The starting design is a 125-residue nanobody that sits against a largely helical face of a restriction endonuclease from Actinomycetes. Every structure and outcome here is computed, and nothing has been measured.

Target sequence: MAQVDPSVRPASLRDVECLWLTAMTESADCVYFSLAGYAEEARARADQLRVPLFVLDLTGTPQPVNAMADALDAGDA

Starting nanobody: QVQLVESGGGSVQAGGSLRLSCAASGRTDSTIFMAWFRQAPGKERENVAVIVWSDGFAYYAESVKGRFTISRDNAKNTVYLQMNSLKPEDTAVYYCAAFDPNRGPSYRPRDLFYWGQGTQVTVSS

Modelled complex:
């Protein structure tokens, strides 16, 4: 389950929790992509929930923001 | 080790109410969510409601919004599901669940859930 959040505001705690719950319902992996980044509590919750977080740069290229995303990126490289 | 014991299930007529309880022994501060799931005959198990343990914030499936309320008693390590305006389609086995990132090292979140044994809820017309 991949979420691409086009919002101009940082992803919130509730945004991360909602994505994770949706993914659990669908038995899917969960990845979050944000244009505006993540609130501090959202990032902390994502670490607890094992959610990789990315920020899209100006070219649309995902840049990892947390350890789970770093591990995904490194494993793919 | 978290153990979850559900109670409060039973039979009720449509329009009635039931309150489920789930006692969570062994729960620690690392538990992020507690939740209720249900599974009707011939269907896949689905989430009904989730409560964030730290702040009490709740999420609900669309099919139960306005009718069901999840709540917790932090001191008793117990979560409740108040089910009002029950419908025959609410008939299912209801399972209590707890999500804890310390359950193990798995990268798969589903491996970090504890589950209760389930309690039957039957709503007749």
């Amino acid at each position: 389950m991949a979420q691409v959040d086009p919002s101009v505001r940082p992803a919130s705690l509730r945004d991360v929790e909602c994505l994770w719950l949706t993914a659990m319902t669908e038995s899917a992996d969960c990845v979050y992509f944000s244009l505006a980044g993540y609130a501090e509590e959202a990032r902390a919750r994502a670490d607890q929930l094992r959610v990789p977080l990315f920020v899209l740069d100006l070219t649309g290229t995902p840049q990892p923001v947390n350890a789970m995303a770093d591990a995904l990126d490194a494993g793919d490289a | 080790q978290v153990q979850l014991v559900e109670s409060g299930g039973g039979s009720v007529q449509a329009g009635g109410s039931l309150r489920l309880s789930c006692a969570a022994s062994g729960r620690t501060d690392s538990t992020i969510f507690m939740a209720w799931f249900r599974q009707a005959p011939g269907k896949e198990r689905e989430n009904v409601a989730v409560i964030v343990w730290s702040d009490g914030f709740a999420y609900y499936a669309e099919s139960v919004k306005g009718r069901f309320t999840i709540s917790r008693d932090n001191a008793k390590n117990t979560v409740y599901l108040q089910m009002n305006s029950l419908k025959p389609e609410d008939t299912a086995v209801y399972y209590c669940a707890a999500f804890d990132p310390n359950r193990g090292p798995s990268y798969r979140p589903r491996d970090l859930f504890y589950w209760g044994q389930g309690t039957q809820v039957t709503v007749s017309s």

Numbering runs sequentially along each chain, without an antibody scheme. The binder's Phe33, Val50, Tyr59, Phe99 and Phe113 lie along the target helix that carries Glu17, Trp20, Leu21 and Met24. Nearby, Asp55 of CDR2 forms a salt bridge with target Arg14, while Ile32 of CDR1 meets target Arg45 and Gln48. CDR3 gathers around the target's loop residue Arg50 and extends its own Tyr107 to target Met68.

## Variant 1: Y59K

With Y59K in CDR2, predicted affinity is essentially unchanged, and the starting design remains the baseline. The tyrosine hydrogen-bonds to target Glu17 and lies against Glu17, Cys18 and Leu21. Lysine keeps the Leu21 contact and hydrogen-bonds to target Thr22 instead, which looks like an even trade along the helix.

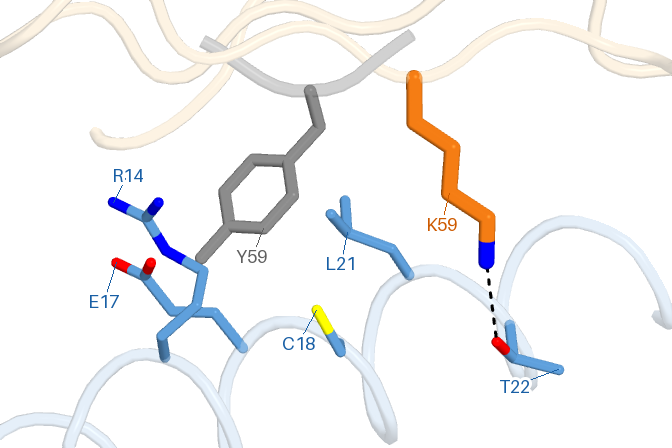
Y59K, with the old side chain in gray, the new one in orange, and target Arg14, Glu17, Cys18, Leu21 and Thr22 in blue. Dashes in these pictures mark polar contacts in a single prediction; the text goes by what most predictions agree on, which may be fewer bonds.

## Variant 2: F57Y, F99Y and R108N

Combining F57Y in CDR2 with F99Y and R108N in CDR3 improves the modelled interface, and this becomes the baseline. Tyr99 retains the ring's contacts with target Trp20 and Leu49, and now also meets Gln48 and hydrogen-bonds to its backbone. Binder Gly104 gains a backbone hydrogen bond to target Arg50. Position 57 still rests on target Arg14, and neither residue at 108 makes steady contact. The hydroxyl at 99 is a plausible contributor, but this variant cannot separate the substitutions.

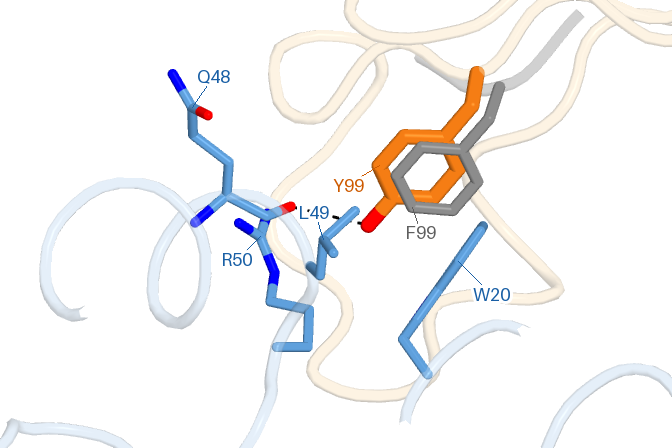
F99Y beside target Trp20, Gln48, Leu49 and Arg50.

## Variant 3: F33M

F33M in CDR1 is predicted to bind better and is carried forward. Methionine touches the same target residues as phenylalanine, Glu17, Trp20 and Leu49, while binder Ile32 loses touch with target Arg45. The contacts do not explain the gain, though a flexible hydrophobic chain may fit here more easily than a rigid ring.

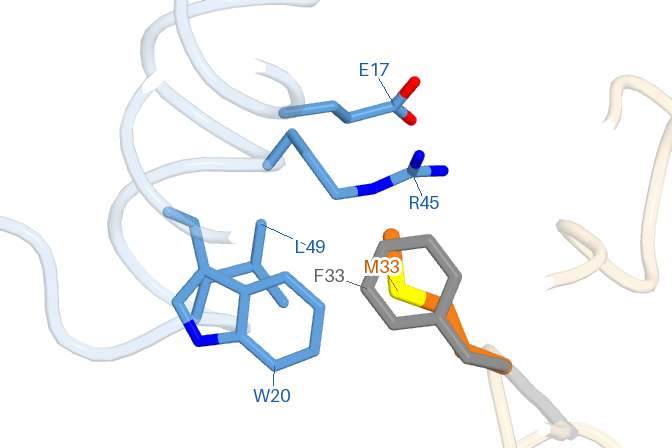
F33M among target Glu17, Trp20, Arg45 and Leu49.

## Variant 4: Y99E

Y99E decreases predicted affinity, so the baseline keeps its tyrosine. Glutamate forms a salt bridge with target Arg50 but gives up Trp20, Gln48 and Leu49. The pose shifts: binder Asp55 swaps target Arg14 for Arg45, and binder Met33 leaves target Glu17 and Trp20. The new charge pairs apparently cannot repay the lost packing and backbone hydrogen bond.

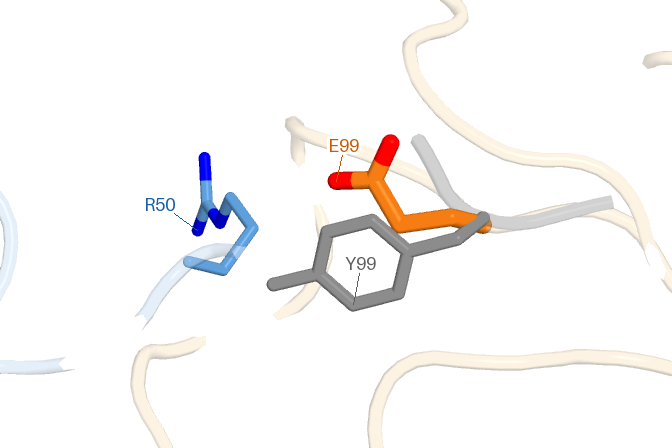
Y99E near target Arg50, with the old binder laid onto the new pose.

## Variant 5: Y99L

Y99L is expected to reduce affinity and is set aside. Leucine still reaches target Trp20 and Leu49, but both the packing against Gln48 and the hydrogen bond to its backbone disappear. With no other contact changing, this suggests that hydrophobicity supplies only part of what tyrosine offers, and that its reach and hydroxyl matter too.

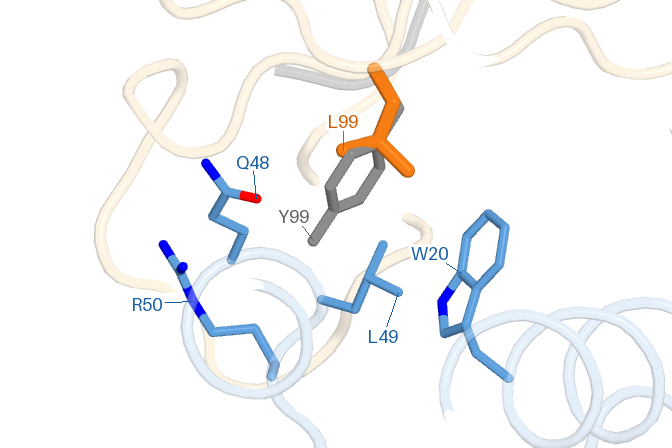
Y99L with target Trp20, Gln48, Leu49 and Arg50.

## Variant 6: L112I

With L112I in CDR3, the modelled interface deteriorates sharply, and leucine stays. Leucine rests against target Arg50, whereas isoleucine only grazes it, and binder Arg110 loses its contact with target Ser27. Branching closer to the backbone may disturb the seating of the loop, although the penalty is large for such modest contact changes.

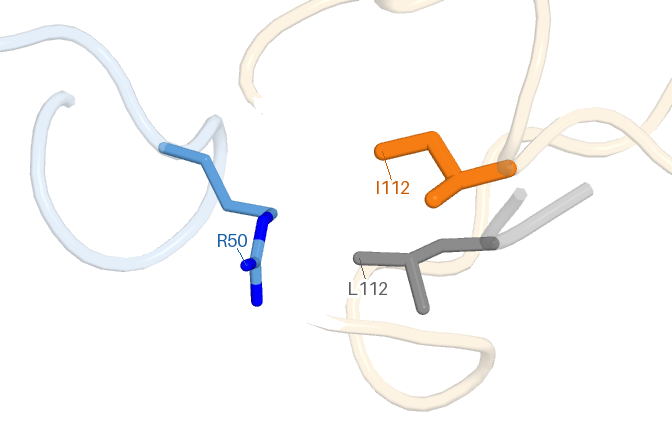
L112I next to target Arg50.

## Variant 7: I32L, M33F and Y99F

The variant carrying I32L, M33F and Y99F is predicted to bind worse and is not kept. Leu32 extends its contacts from target Gln48 to Arg45 and Leu49 as well. However, Phe33 retains only target Trp20, and Phe99 loses target Gln48, having no hydroxyl to offer its backbone. These reversions may outweigh the broader packing at 32, but their separate effects are unresolved.

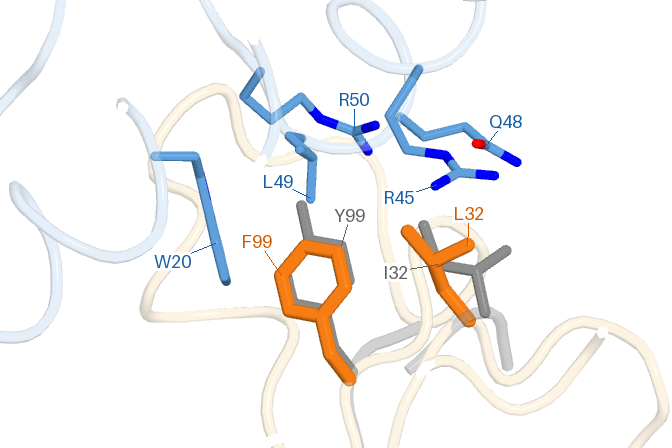
Y99F and I32L with target Trp20, Arg45, Gln48, Leu49 and Arg50.

## Variant 8: M33A, Y57F and Y99L

Together, M33A, Y57F and Y99L greatly decrease predicted affinity, and the baseline stands. The binder cannot be placed reliably, so there are no new contacts to read. In the baseline, Met33 and Tyr99 both cover target Trp20 and Leu49, while Tyr57 meets target Arg14. Shrinking both side chains over that hydrophobic patch could compound the loss seen with Y99L alone.

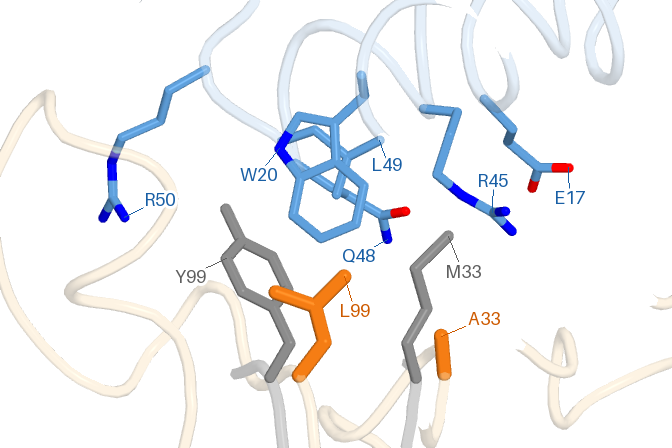
Y99L and M33A with target Glu17, Trp20, Arg45, Gln48, Leu49 and Arg50.

## Variant 9: D55G, P101G and S106N

D55G, P101G and S106N are expected to reduce affinity severely, and none is retained. The resulting pose is uncertain. Glycine at 55 cannot make the salt bridge to target Arg14, and glycine at 101 removes the ring that meets target Gln48. Binder Pro101 and Ser106 also make backbone hydrogen bonds to target Arg50, which a looser loop might hold poorly. No single substitution can be blamed.

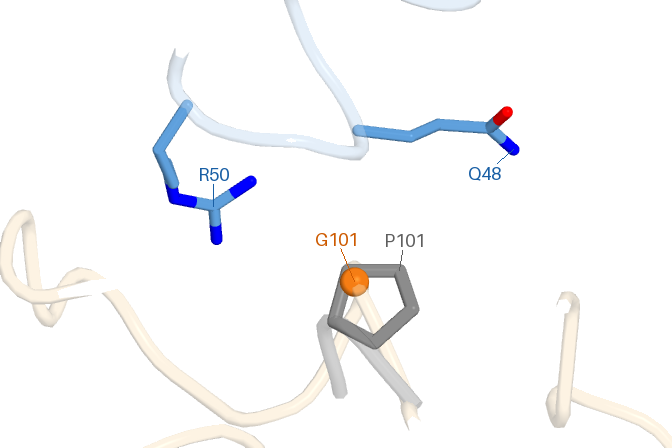
P101G beside target Gln48 and Arg50.

## Variant 10: P109I

P109I in CDR3 is predicted to bind about as well as the baseline, which keeps proline. Isoleucine holds on to target Trp20 and exchanges Arg50 for Met24, while binder Arg110 comes away from that methionine. The position seems to accommodate either nonpolar side chain.

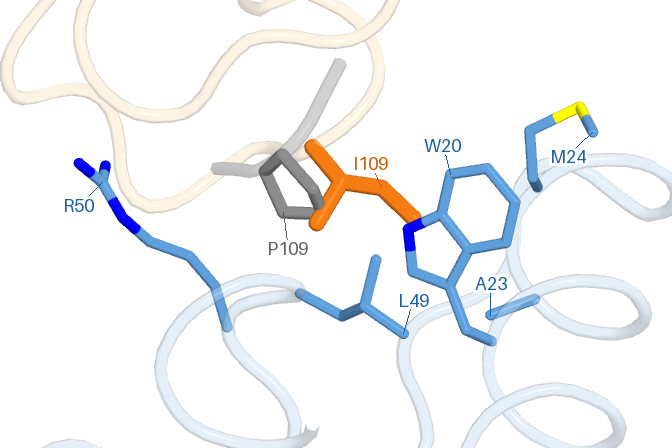
P109I among target Trp20, Ala23, Met24, Leu49 and Arg50.

## Variant 11: Y59K

On the present baseline, Y59K greatly increases predicted affinity and is adopted. Lysine gives up the tyrosine's hydrogen bond to target Glu17 and lies along Cys18, Leu21 and Thr22, with no salt bridge. Binder Met33 leaves target Glu17 and, along with binder Val52, gains target Leu21, while framework Asn47 reaches target Thr25. The benefit may come from better packing around Leu21. Since the same substitution is neutral in the starting design, its value appears to depend on the changes accepted in between.

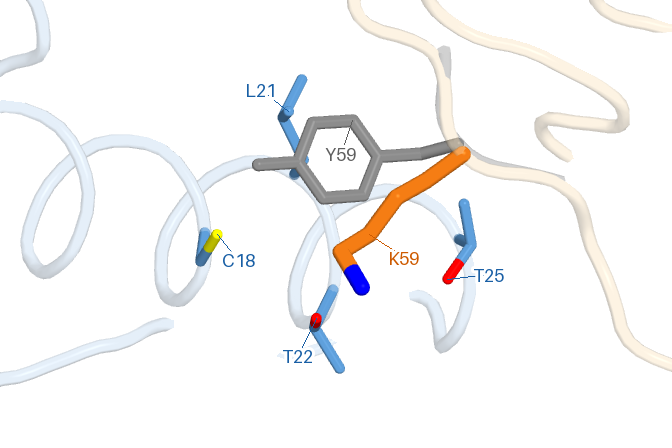
Y59K with target Cys18, Leu21, Thr22 and Thr25, the old binder laid onto the new pose.

## Variant 12: Y107P

Y107P in CDR3 leaves predicted affinity about level and is not taken up. Tyrosine spans target Ala67, Met68 and Ala71, while proline reaches only Met68. Binder Arg110 picks up target Met24, and binder Phe113 loses target Trp20. Broad coverage of the helix around Met68 seems dispensable.

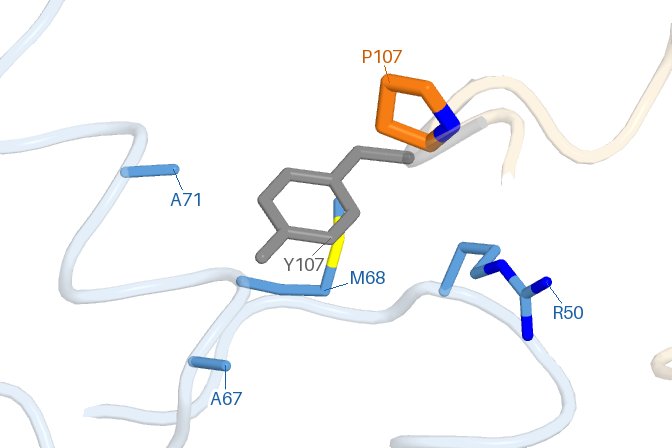
Y107P near target Arg50, Ala67, Met68 and Ala71.

## Variant 13: L112P

The modelled interface deteriorates with L112P, so leucine again stays. Proline still contacts target Arg50, but binder Pro109 loses that residue and binder Tyr107 slips off target Ala67 and Ala71. New contacts from binder Val50 to target Trp20 and Met24, and a backbone hydrogen bond from binder Arg103 to target Arg50, do not compensate. As with isoleucine, the effects spread along CDR3, suggesting that leucine supports the loop's shape.

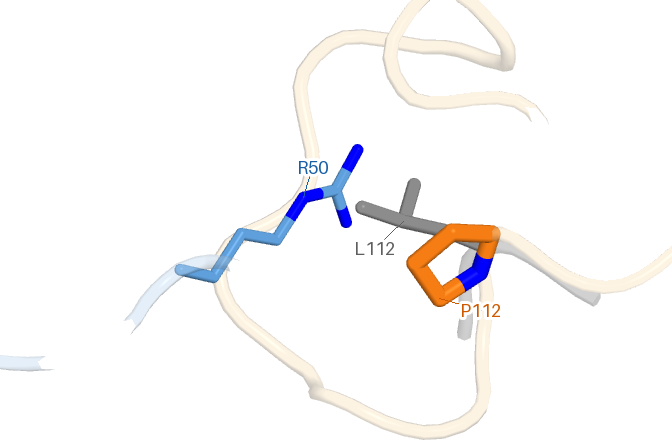
L112P beside target Arg50.

## Variant 14: I32F, K59R and Y99H

With I32F, K59R and Y99H, the nanobody is predicted to bind far worse, and the baseline is unchanged. No dependable pose emerges. Phenylalanine may crowd target Gln48 and Leu49 where Ile32 fits, histidine may fall short of the backbone that Tyr99 reaches, and arginine brings a broader head group to Lys59's place on the target helix. Any of these could contribute.

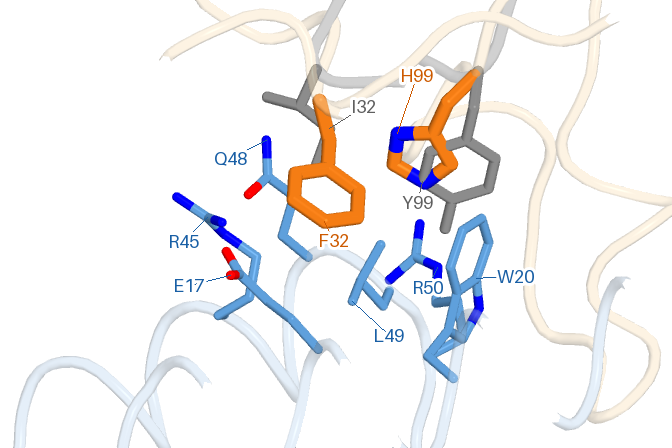
I32F and Y99H with target Glu17, Trp20, Arg45, Gln48, Leu49 and Arg50.

## Variant 15: M33T, S106W and Y107W

Predicted affinity decreases steeply with M33T, S106W and Y107W, and all are discarded. The placement is too uncertain to interpret. Threonine is shorter and more polar than the methionine covering target Trp20, Leu21 and Leu49. Adjacent tryptophans also add bulk where the binder's Ser106 bonds to target Arg50 and its Tyr107 meets the helix around target Met68. Lost packing and crowding are both possible causes.

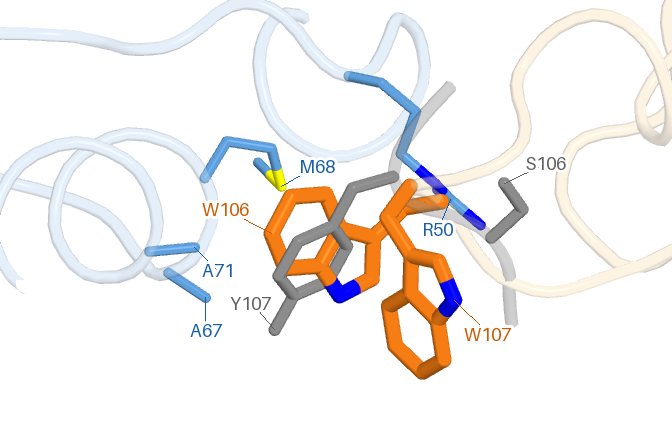
Y107W and S106W with target Arg50, Ala67, Met68 and Ala71, the variant laid onto the earlier design's pose.

## Variant 16: R110M

R110M in CDR3 makes no appreciable difference to predicted affinity, and arginine remains. The arginine only brushes target Ser27 and Ala28, whereas methionine settles against target Met24. Trading charge for a hydrophobic contact seems to matter little at this edge of the site.

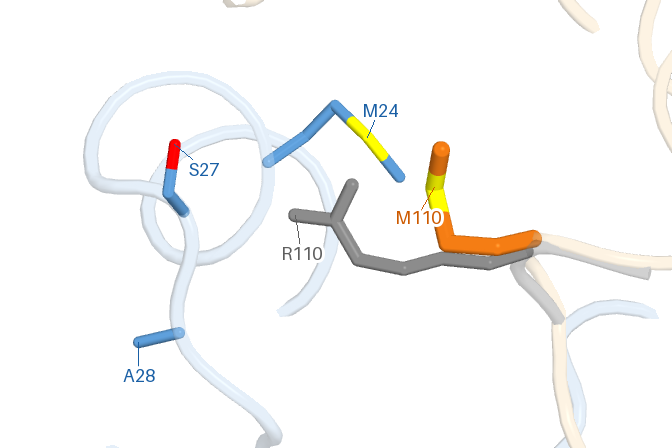
R110M near target Met24, Ser27 and Ala28.

## Variant 17: V50Y

V50Y in CDR2 is expected to reduce affinity greatly and is not carried forward. Both side chains touch target Leu21, but with tyrosine the binder moves. Its Met33 loses target Leu21 and Leu49, and its Asn47 loses target Met24. Binder Tyr99 now bonds to the backbone of target Leu49, and binder Tyr107 finds target Asp29 and Cys30. The larger ring probably pushes the nanobody out of its close fit on the helix.

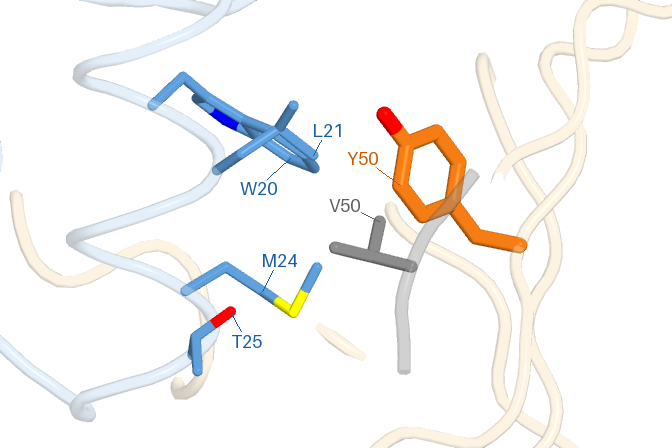
V50Y against target Trp20, Leu21, Met24 and Thr25.

## The resulting design and what the target wants

The best design is variant 11, which carries F33M, F57Y, Y59K, F99Y and R108N. It is predicted to bind far better than the start, with a confidently modelled interface.

Final sequence: QVQLVESGGGSVQAGGSLRLSCAASGRTDSTIMMAWFRQAPGKERENVAVIVWSDGYAKYAESVKGRFTISRDNAKNTVYLQMNSLKPEDTAVYYCAAYDPNRGPSYNPRDLFYWGQGTQVTVSS

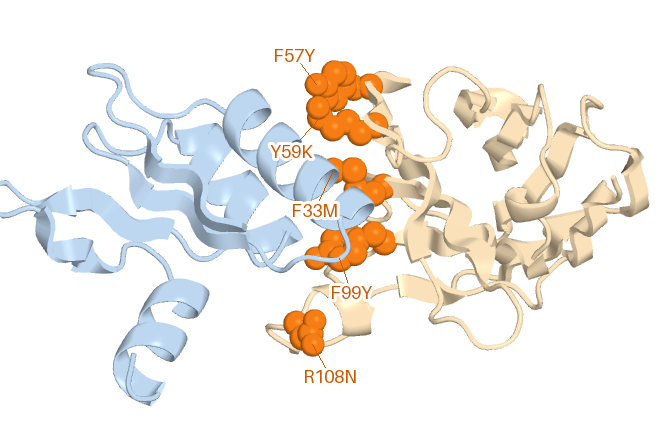
The whole final complex, with the target in pale blue, the binder in pale orange and the side chains that differ from the start as orange spheres.

The predictions favor a binder that closely covers the target's Trp20, Leu21, Met24 and Leu49 with side chains of the appropriate size. On the binder, that means flexible methionine at 33, compact valine at 50 and, with the other accepted substitutions present, lysine at 59 lying along the helix. At 99 they favor tyrosine, which combines hydrophobic packing with a hydrogen bond to the backbone of target Gln48.

Around target Arg50, the favored CDR3 keeps leucine at 112 and makes backbone hydrogen bonds through Pro101, Gly104 and Ser106. Binder positions 107, 109 and 110 each tolerate the substitution tested there alone. The predictions argue against a bulky ring at 50, leucine or glutamate at 99, and isoleucine or proline at 112, even where these bring new contacts.